# Editing an antibody against a LuxR-related regulator

The target is a LuxR C-terminal-related transcriptional regulator from the Rhizobium/Agrobacterium group.

Target sequence: MSSSYAQFLLSPPQQHEKLDVADEAIVQLLIEGATAKEIAETLSVSARTVEHRIERLKTRYGARNTVHLIAMLVTAHAEKMAEPKQG

Starting antibody Fv, numbered sequentially along each chain: VH: QVQLQESGPGLVKPSETLSVTCTVSGGSISSRKQSWGWIRQPPGKGLEWIGSINGLRYTFYNPSLKSRVTISVDTSKNQFSLKLSSVTAADTAVYYCARMFKYRDPYTGTYAAGGFAHWGQGTLVTVSS VL: DIQMTQSPSTLSASVGDSVTITCRASQSVYDDLAWYQQKPGKAPKLLIYKASNLFSGVPSRFSGSGSGTEFTLTISSLQPDDFATYYCQQNEDFPITFGQGTKLEIK

Predicted structure:
Amino acid sequence: MSSSYAQFLLSPPQQHEKLDVADEAIVQLLIEGATAKEIAETLSVSARTVEHRIERLKTRYGARNTVHLIAMLVTAHAEKMAEPKQG
Amino acid sequence: QVQLQESGPGLVKPSETLSVTCTVSGGSISSRKQSWGWIRQPPGKGLEWIGSINGLRYTFYNPSLKSRVTISVDTSKNQFSLKLSSVTAADTAVYYCARMFKYRDPYTGTYAAGGFAHWGQGTLVTVSS
Amino acid sequence: DIQMTQSPSTLSASVGDSVTITCRASQSVYDDLAWYQQKPGKAPKLLIYKASNLFSGVPSRFSGSGSGTEFTLTISSLQPDDFATYYCQQNEDFPITFGQGTKLEIK
């Protein structure tokens, strides 16, 4: 009994939570090639906060750096646009 | 010179949708560098940010209102609007629209948010059965 | 969310006094802090932005200070027009949040 509970507790962390609206806006602007400062100006939030949110996004997606994060996001976006609509 | 004016229904029944429109005059809503906000104040209580629309298309909402809020822009009418669904008596408040003041950071050359400097006069919306 | 807590909730003072209102943030907002004045039945007016910068047209007896998590608004030589409710507000991160307000009353 206790060993099966230990295996459950060692399960990988949850990585599929929905992005909040601020993170979604940052992702969209990153895909468009905006810098953190440009994102901050557009969204009316500090550049520090944009940078902190990008760091959390890198951790969430397992990205090694911001270029890797953008590549992962662009690939996922392109795959979503190509998917057939599910009825 | 820029002036904001709220217009709304005054009275809304519980469970219905509250709708308020802000009309901007003496300036244009069309700038991609502007931030426009909705703030409310229940009678005798403090200020609560409802949400903002930034860069003409990025909307941000207070999580306390969850998905009940929609903010939209009509650039042809120089207006932005608030819809709040499924209202209760707790949504009775004065509703303000406002424009963010931005200042230029001399070291980066970019504009940063300073605070809401231009406000409408506010409109009371009462939720009552 | 970044919570903003003001103290005191109510402050009584006389014309000519100097008063200080405090605003505390639950986490650092650096200098992204604004102060507002509001009178009954009126919209708020922006007084201070970026913690210490006086907004255009605001009398110099108003001053702001602080950074990080602790901020103050000081009103020197109080005038009758200064009896109002004061709010702080952070814009460092979403959601934008206000303090609960401090009512400054005439003694």

Every structure and outcome here is computed rather than measured.

## Heavy G55->K + R57->V, light Y30->K + D32->G

Heavy G55 grazes target T42, and heavy R57 forms a salt bridge with target E32. Light Y30 rests against target R48, which pairs with light D32.

For these edits, the model expects binding to fall sharply. No reliable pose emerges. Removing charge pairs from both chains may be responsible, but no single edit can be blamed.

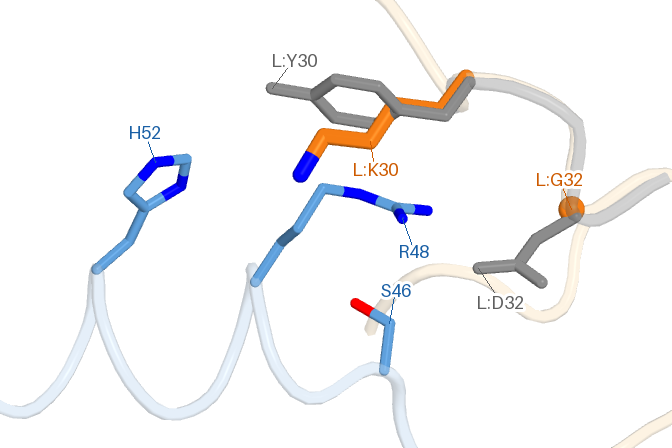
Light Y30->K + D32->G overlaid on the earlier pose, with old side chains gray, new ones orange, and target S46, R48 and H52 blue. In every panel, a dashed line is a polar contact in that particular model; the text counts only contacts that most of the models share.

## Light D32->M + E92->Q

Both acids pair with target R48, and light E92 also hydrogen-bonds to target S46 and T49.

Predicted engagement drops below that of the working design, still the starting antibody. Light Q92 keeps the hydrogen bonds and light M32 leans on target S46, but neither offsets the arginine's charge. Greasy methionine may also suit this polar patch poorly.

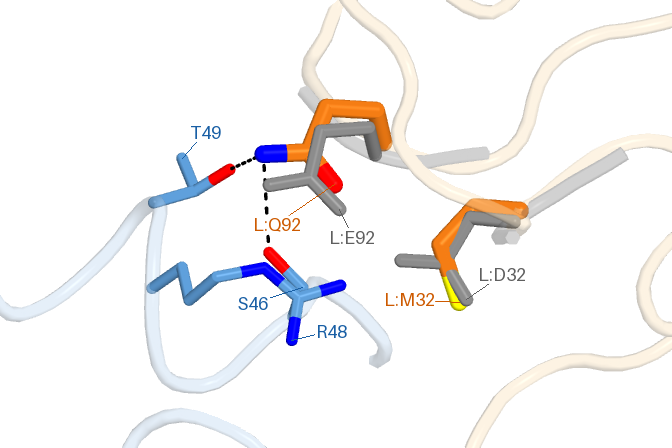
Light D32->M + E92->Q beside target S46, R48 and T49.

## Heavy Y58->F + T110->S

Heavy Y58, in CDR-H2, covers target A25, L29, T42 and L43. Heavy T110, in CDR-H3, brushes target E41.

This variant shows improved predicted binding and becomes the working design. Heavy F58 keeps the ring's contacts and adds target Q28, while heavy S110 meets target K37. The largely nonpolar patch may prefer a ring without a hydroxyl, though either edit could supply the gain.

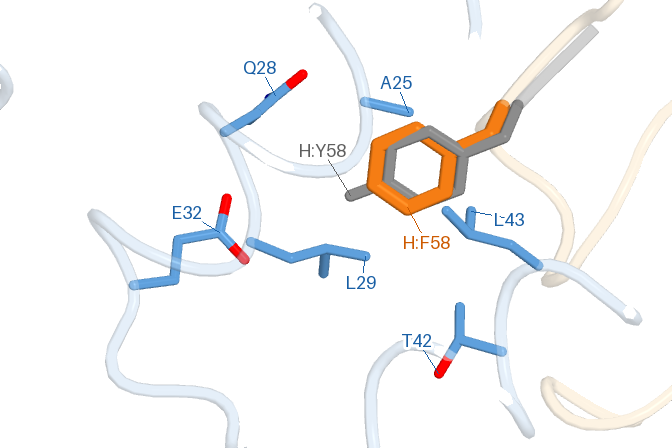
Heavy Y58->F among target A25, Q28, L29, E32, T42 and L43.

## Heavy R57->Y + F60->W

Heavy R57 pairs with target E32, and heavy F60 lies across target V21, A22, A25 and L43.

The predicted consequence is much weaker binding. Heavy Y57 finds no stable partner, heavy W60 sits on target T42 and L43, and heavy N54 and K102 lose hydrogen bonds. Both the missing charge and the bulkier ring could disturb the fit.

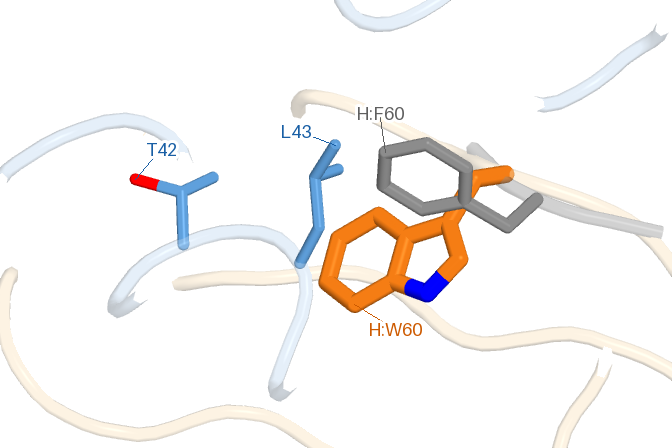
Heavy F60->W near target T42 and L43, with the old binder overlaid on the new pose.

## Heavy R57->S + F58->T + Y111->N + A113->N

Heavy R57 and F58 supply the bridge to target E32 and the neighboring nonpolar packing. Heavy Y111 skims target E41, and heavy A113 rests on target S44.

Here the model expects binding to fall steeply, and it cannot place the antibody with confidence. Short polar side chains probably cannot replace arginine's reach or phenylalanine's broad face.

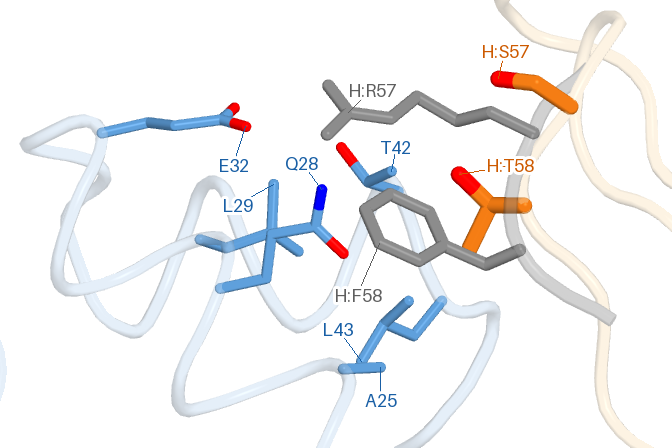
Heavy R57->S + F58->T overlaid on the earlier pose, near target A25, L29, E32 and L43.

## Heavy S110->D + Y111->D + A113->T, light Y30->R

Heavy S110, Y111 and A113 lie by target K37, E41 and S44, respectively. Light Y30 leans on target R48.

Modelled engagement is comparable to that of the working design, which stays. The pose shifts: heavy D111 pairs with target K37, and light R30 hydrogen-bonds to target S46. However, they approach like charges on target E41 and R48, and heavy R57 loses its salt bridge. Gains and losses may cancel.

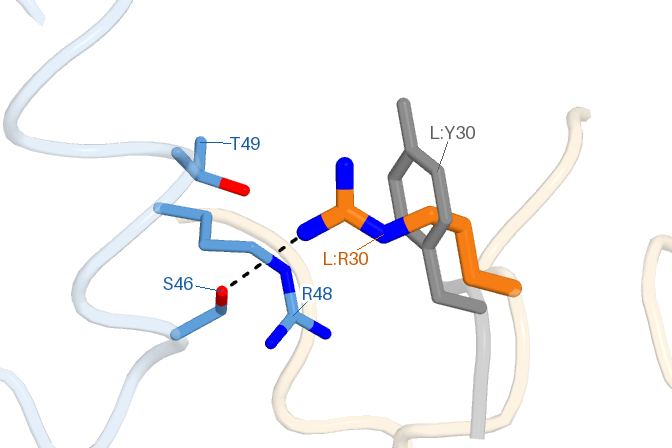
Light Y30->R near target S46, R48 and T49, with the old binder overlaid on the new pose.

## Light E92->H

This CDR-L3 glutamate pairs with target R48 and hydrogen-bonds to target S46 and T49.

The histidine variant shows better predicted binding and is carried forward. Light H92 gives up the links to target S46 and R48, but keeps its hydrogen bonds to target T49 and now packs against it. That snug fit may be worth more than an exposed salt bridge.

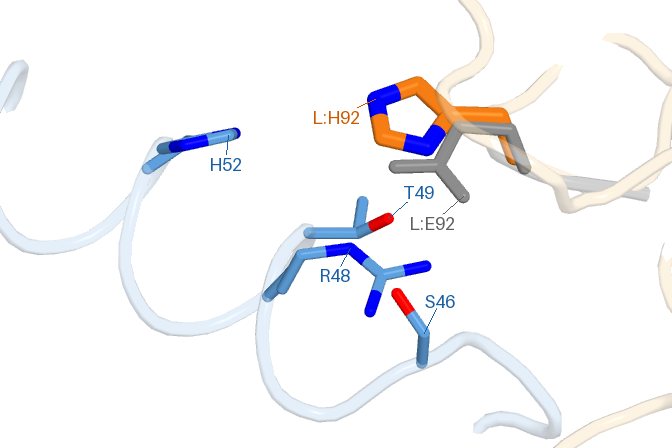
Light E92->H beside target S46, R48, T49 and H52.

## Heavy G55->E + T108->S

Heavy G55 only grazes target T42, as heavy T108 does target K37.

The computed consequence is greatly weakened binding. Heavy S108 still grazes the lysine and heavy E55 finds no lasting partner, while heavy N54 releases target L43 and heavy R57 loses target E32. CDR-H2 may need glycine's small size or backbone freedom, which would also fit the earlier variant with lysine here.

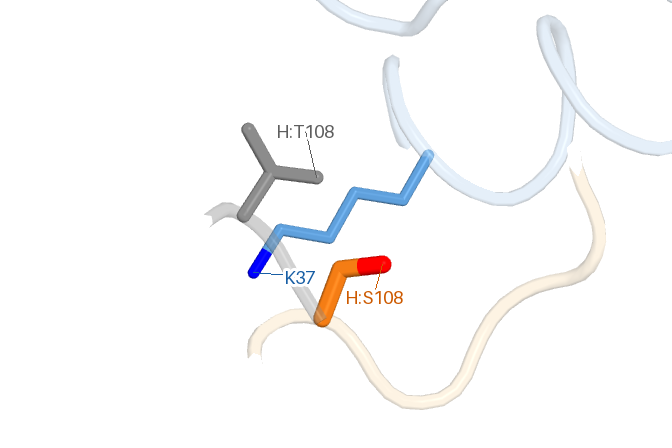
Heavy T108->S beside target K37.

## Heavy R32->K + S35->R

In CDR-H1, heavy R32 lightly touches target T42, and heavy S35 just reaches target S44.

For this pair, the model expects a large fall in binding. Heavy K32 makes no stable contact. Heavy R35 hydrogen-bonds to the backbone of target L43 and S44, but heavy K102 loses its hold on that serine. The long arginine may crowd out an existing partner.

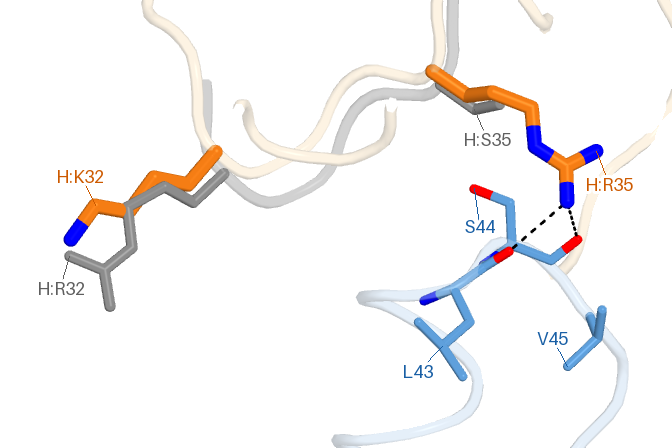
Heavy R32->K + S35->R near target L43, S44 and V45.

## Heavy S35->R + F60->V + A113->V, light Y30->M

Heavy S35 and A113 border target S44, and heavy F60 covers target V21, A22 and L43. Light Y30 contacts target R48 and H52.

Predicted engagement is far below the working design's. In a shifted pose, heavy R35 pairs with target E41, and heavy V60 touches only target T42 and L43. Losing the ring and adding bulk near target S44 are both plausible causes.

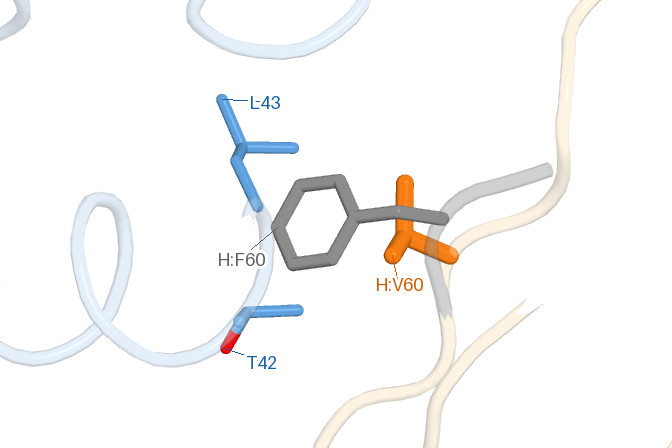
Heavy F60->V near target T42 and L43, with the old binder overlaid on the new pose.

## Heavy D105->Y + G109->A

In CDR-H3, heavy D105 has no consistent target partner, and heavy G109 brushes target K37.

This variant shows reduced predicted binding. Neither new residue settles on the target. Elsewhere, heavy K102 stops packing against target S44 and light D32 loses its salt bridge. The effect seems indirect, and local contacts do not explain it.

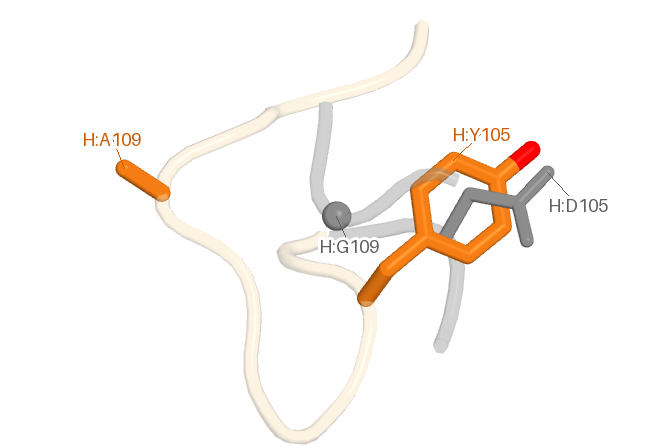
Heavy D105->Y + G109->A, with the old binder overlaid on the new pose and no target residue close enough to draw.

## Heavy F58->L + D105->Y

Heavy F58 covers target A25, L29, T42 and L43, while heavy D105 lacks a stable contact.

The expected consequence is much weaker binding, with no dependable pose. Leucine is nonpolar but may not fill the ring's place. Heavy D105->Y, shared with the previous variant, could contribute too.

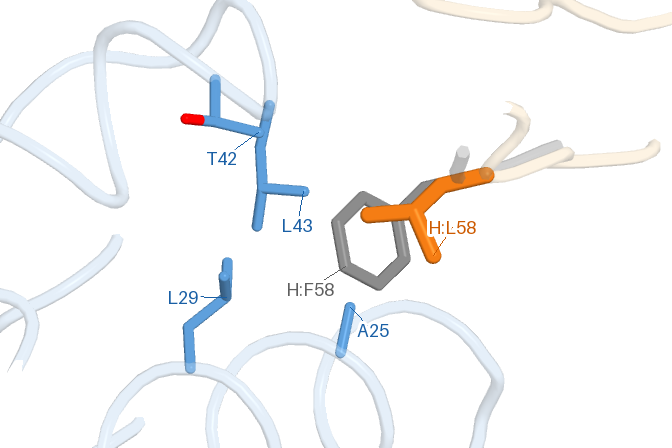
Heavy F58->L with target A25, L29, T42 and L43.

## Heavy Y111->T

In the working design, heavy Y111 rests against target E41.

For this edit, the model expects binding to hold, and the working design stays. Threonine keeps that contact, suggesting the ring is dispensable.

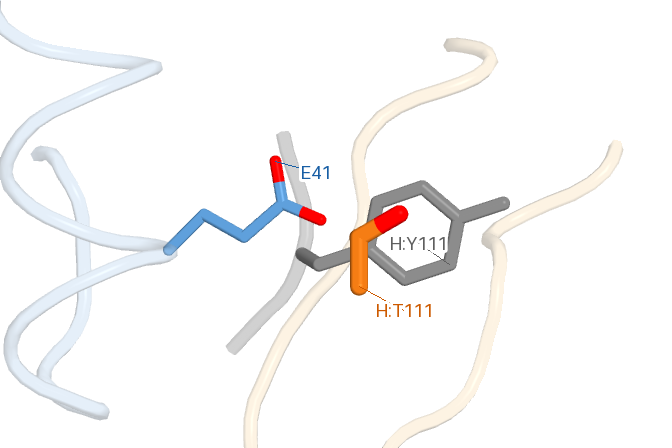
Heavy Y111->T beside target E41.

## Heavy N54->A

Heavy N54 touches target L43 and hydrogen-bonds to its backbone.

Predicted engagement is about level, leaving the working design unchanged. Alanine keeps the packing without the hydrogen bond, and light D32 loses its bridge to target R48. Neither lost interaction appears essential.

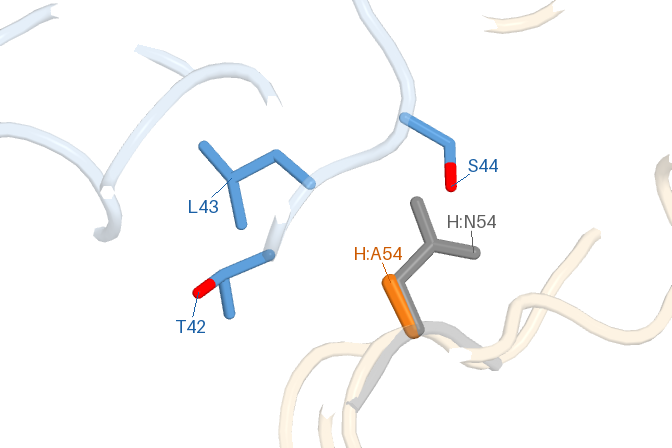
Heavy N54->A near target T42, L43 and S44.

## Heavy A112->E

This CDR-H3 alanine skims target V45 and S46.

The variant shows essentially unchanged predicted binding, so the working design stands. Glutamate only brushes target S46, and probably remains comfortably exposed to water.

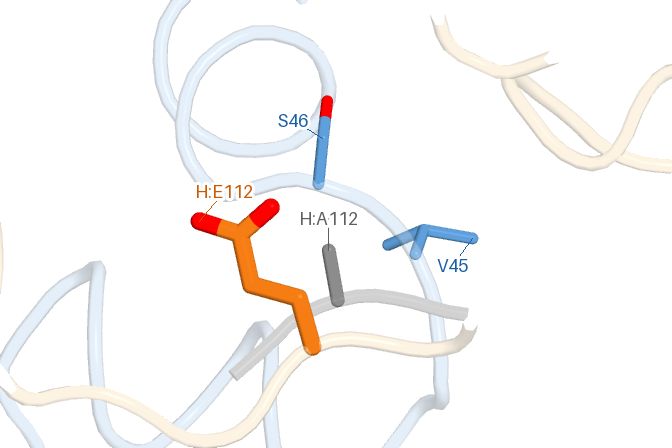
Heavy A112->E beside target V45 and S46.

## Heavy N54->A + T108->K + Y111->T + A112->E

Heavy N54 and Y111 contact target L43 and E41, respectively. Heavy T108 grazes target K37, and heavy A112 skims target V45 and S46.

The predicted consequence is stronger binding, and all four edits are kept. Heavy A54 and T111 preserve the packing, while heavy E112 has no firm partner. Heavy K108 makes a backbone hydrogen bond to target K37, despite nearing the like charge of target R48, and heavy S35 gains a hydrogen bond to target S44. These bonds may explain the gain. Three of the edits are neutral individually, so the lysine or the combination could be responsible.

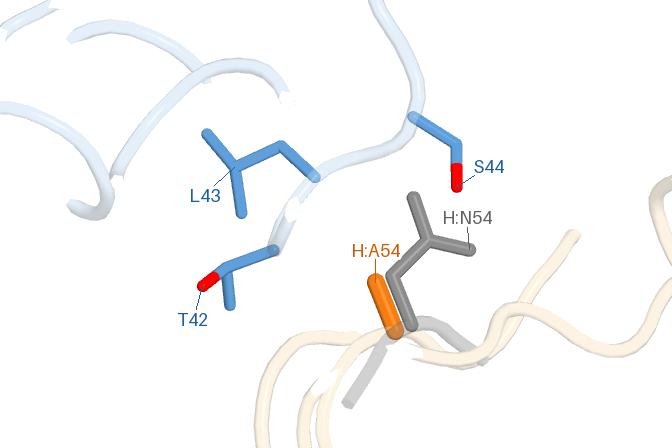
Heavy N54->A in the combined variant, near target T42, L43 and S44.

## What this target wants from a binder

That last variant is the best overall, with far better predicted binding than the start. It carries heavy N54->A + Y58->F + T108->K + T110->S + Y111->T + A112->E and light E92->H.

Final sequence: VH: QVQLQESGPGLVKPSETLSVTCTVSGGSISSRKQSWGWIRQPPGKGLEWIGSIAGLRFTFYNPSLKSRVTISVDTSKNQFSLKLSSVTAADTAVYYCARMFKYRDPYKGSTEAGGFAHWGQGTLVTVSS VL: DIQMTQSPSTLSASVGDSVTITCRASQSVYDDLAWYQQKPGKAPKLLIYKASNLFSGVPSRFSGSGSGTEFTLTISSLQPDDFATYYCQQNHDFPITFGQGTKLEIK

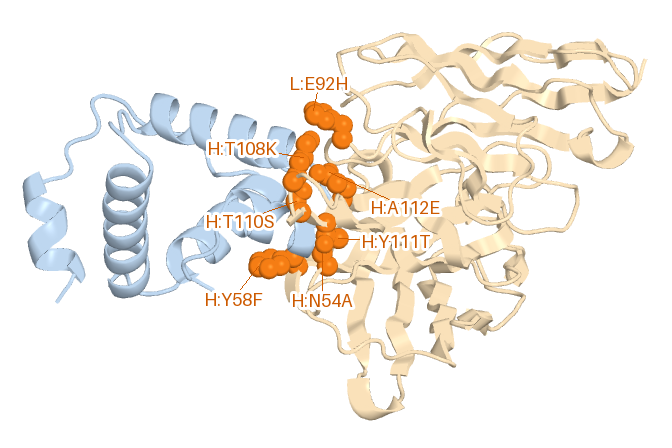
The final complex, with the target pale blue, the binder pale orange and changed side chains as orange spheres.

The predictions favor phenylalanines at heavy 58 and 60, covering the nonpolar surface around target A25 and L43, with heavy R57 alongside to pair with target E32. Around target S44, they favor small residues at heavy 35 and 113 and a hydrogen-bonding lysine at heavy 102. On the light chain, they favor histidine at 92 against target T49, while the retained light Y30, D32 and D93 meet target R48, S46 and R53, respectively.

Heavy 54 and 111 tolerate smaller side chains, and heavy 112 accepts an acid. The predictions discourage replacing heavy G55 or R57, putting arginine at heavy 35, or resizing either phenylalanine, though each warning comes from variants with several edits.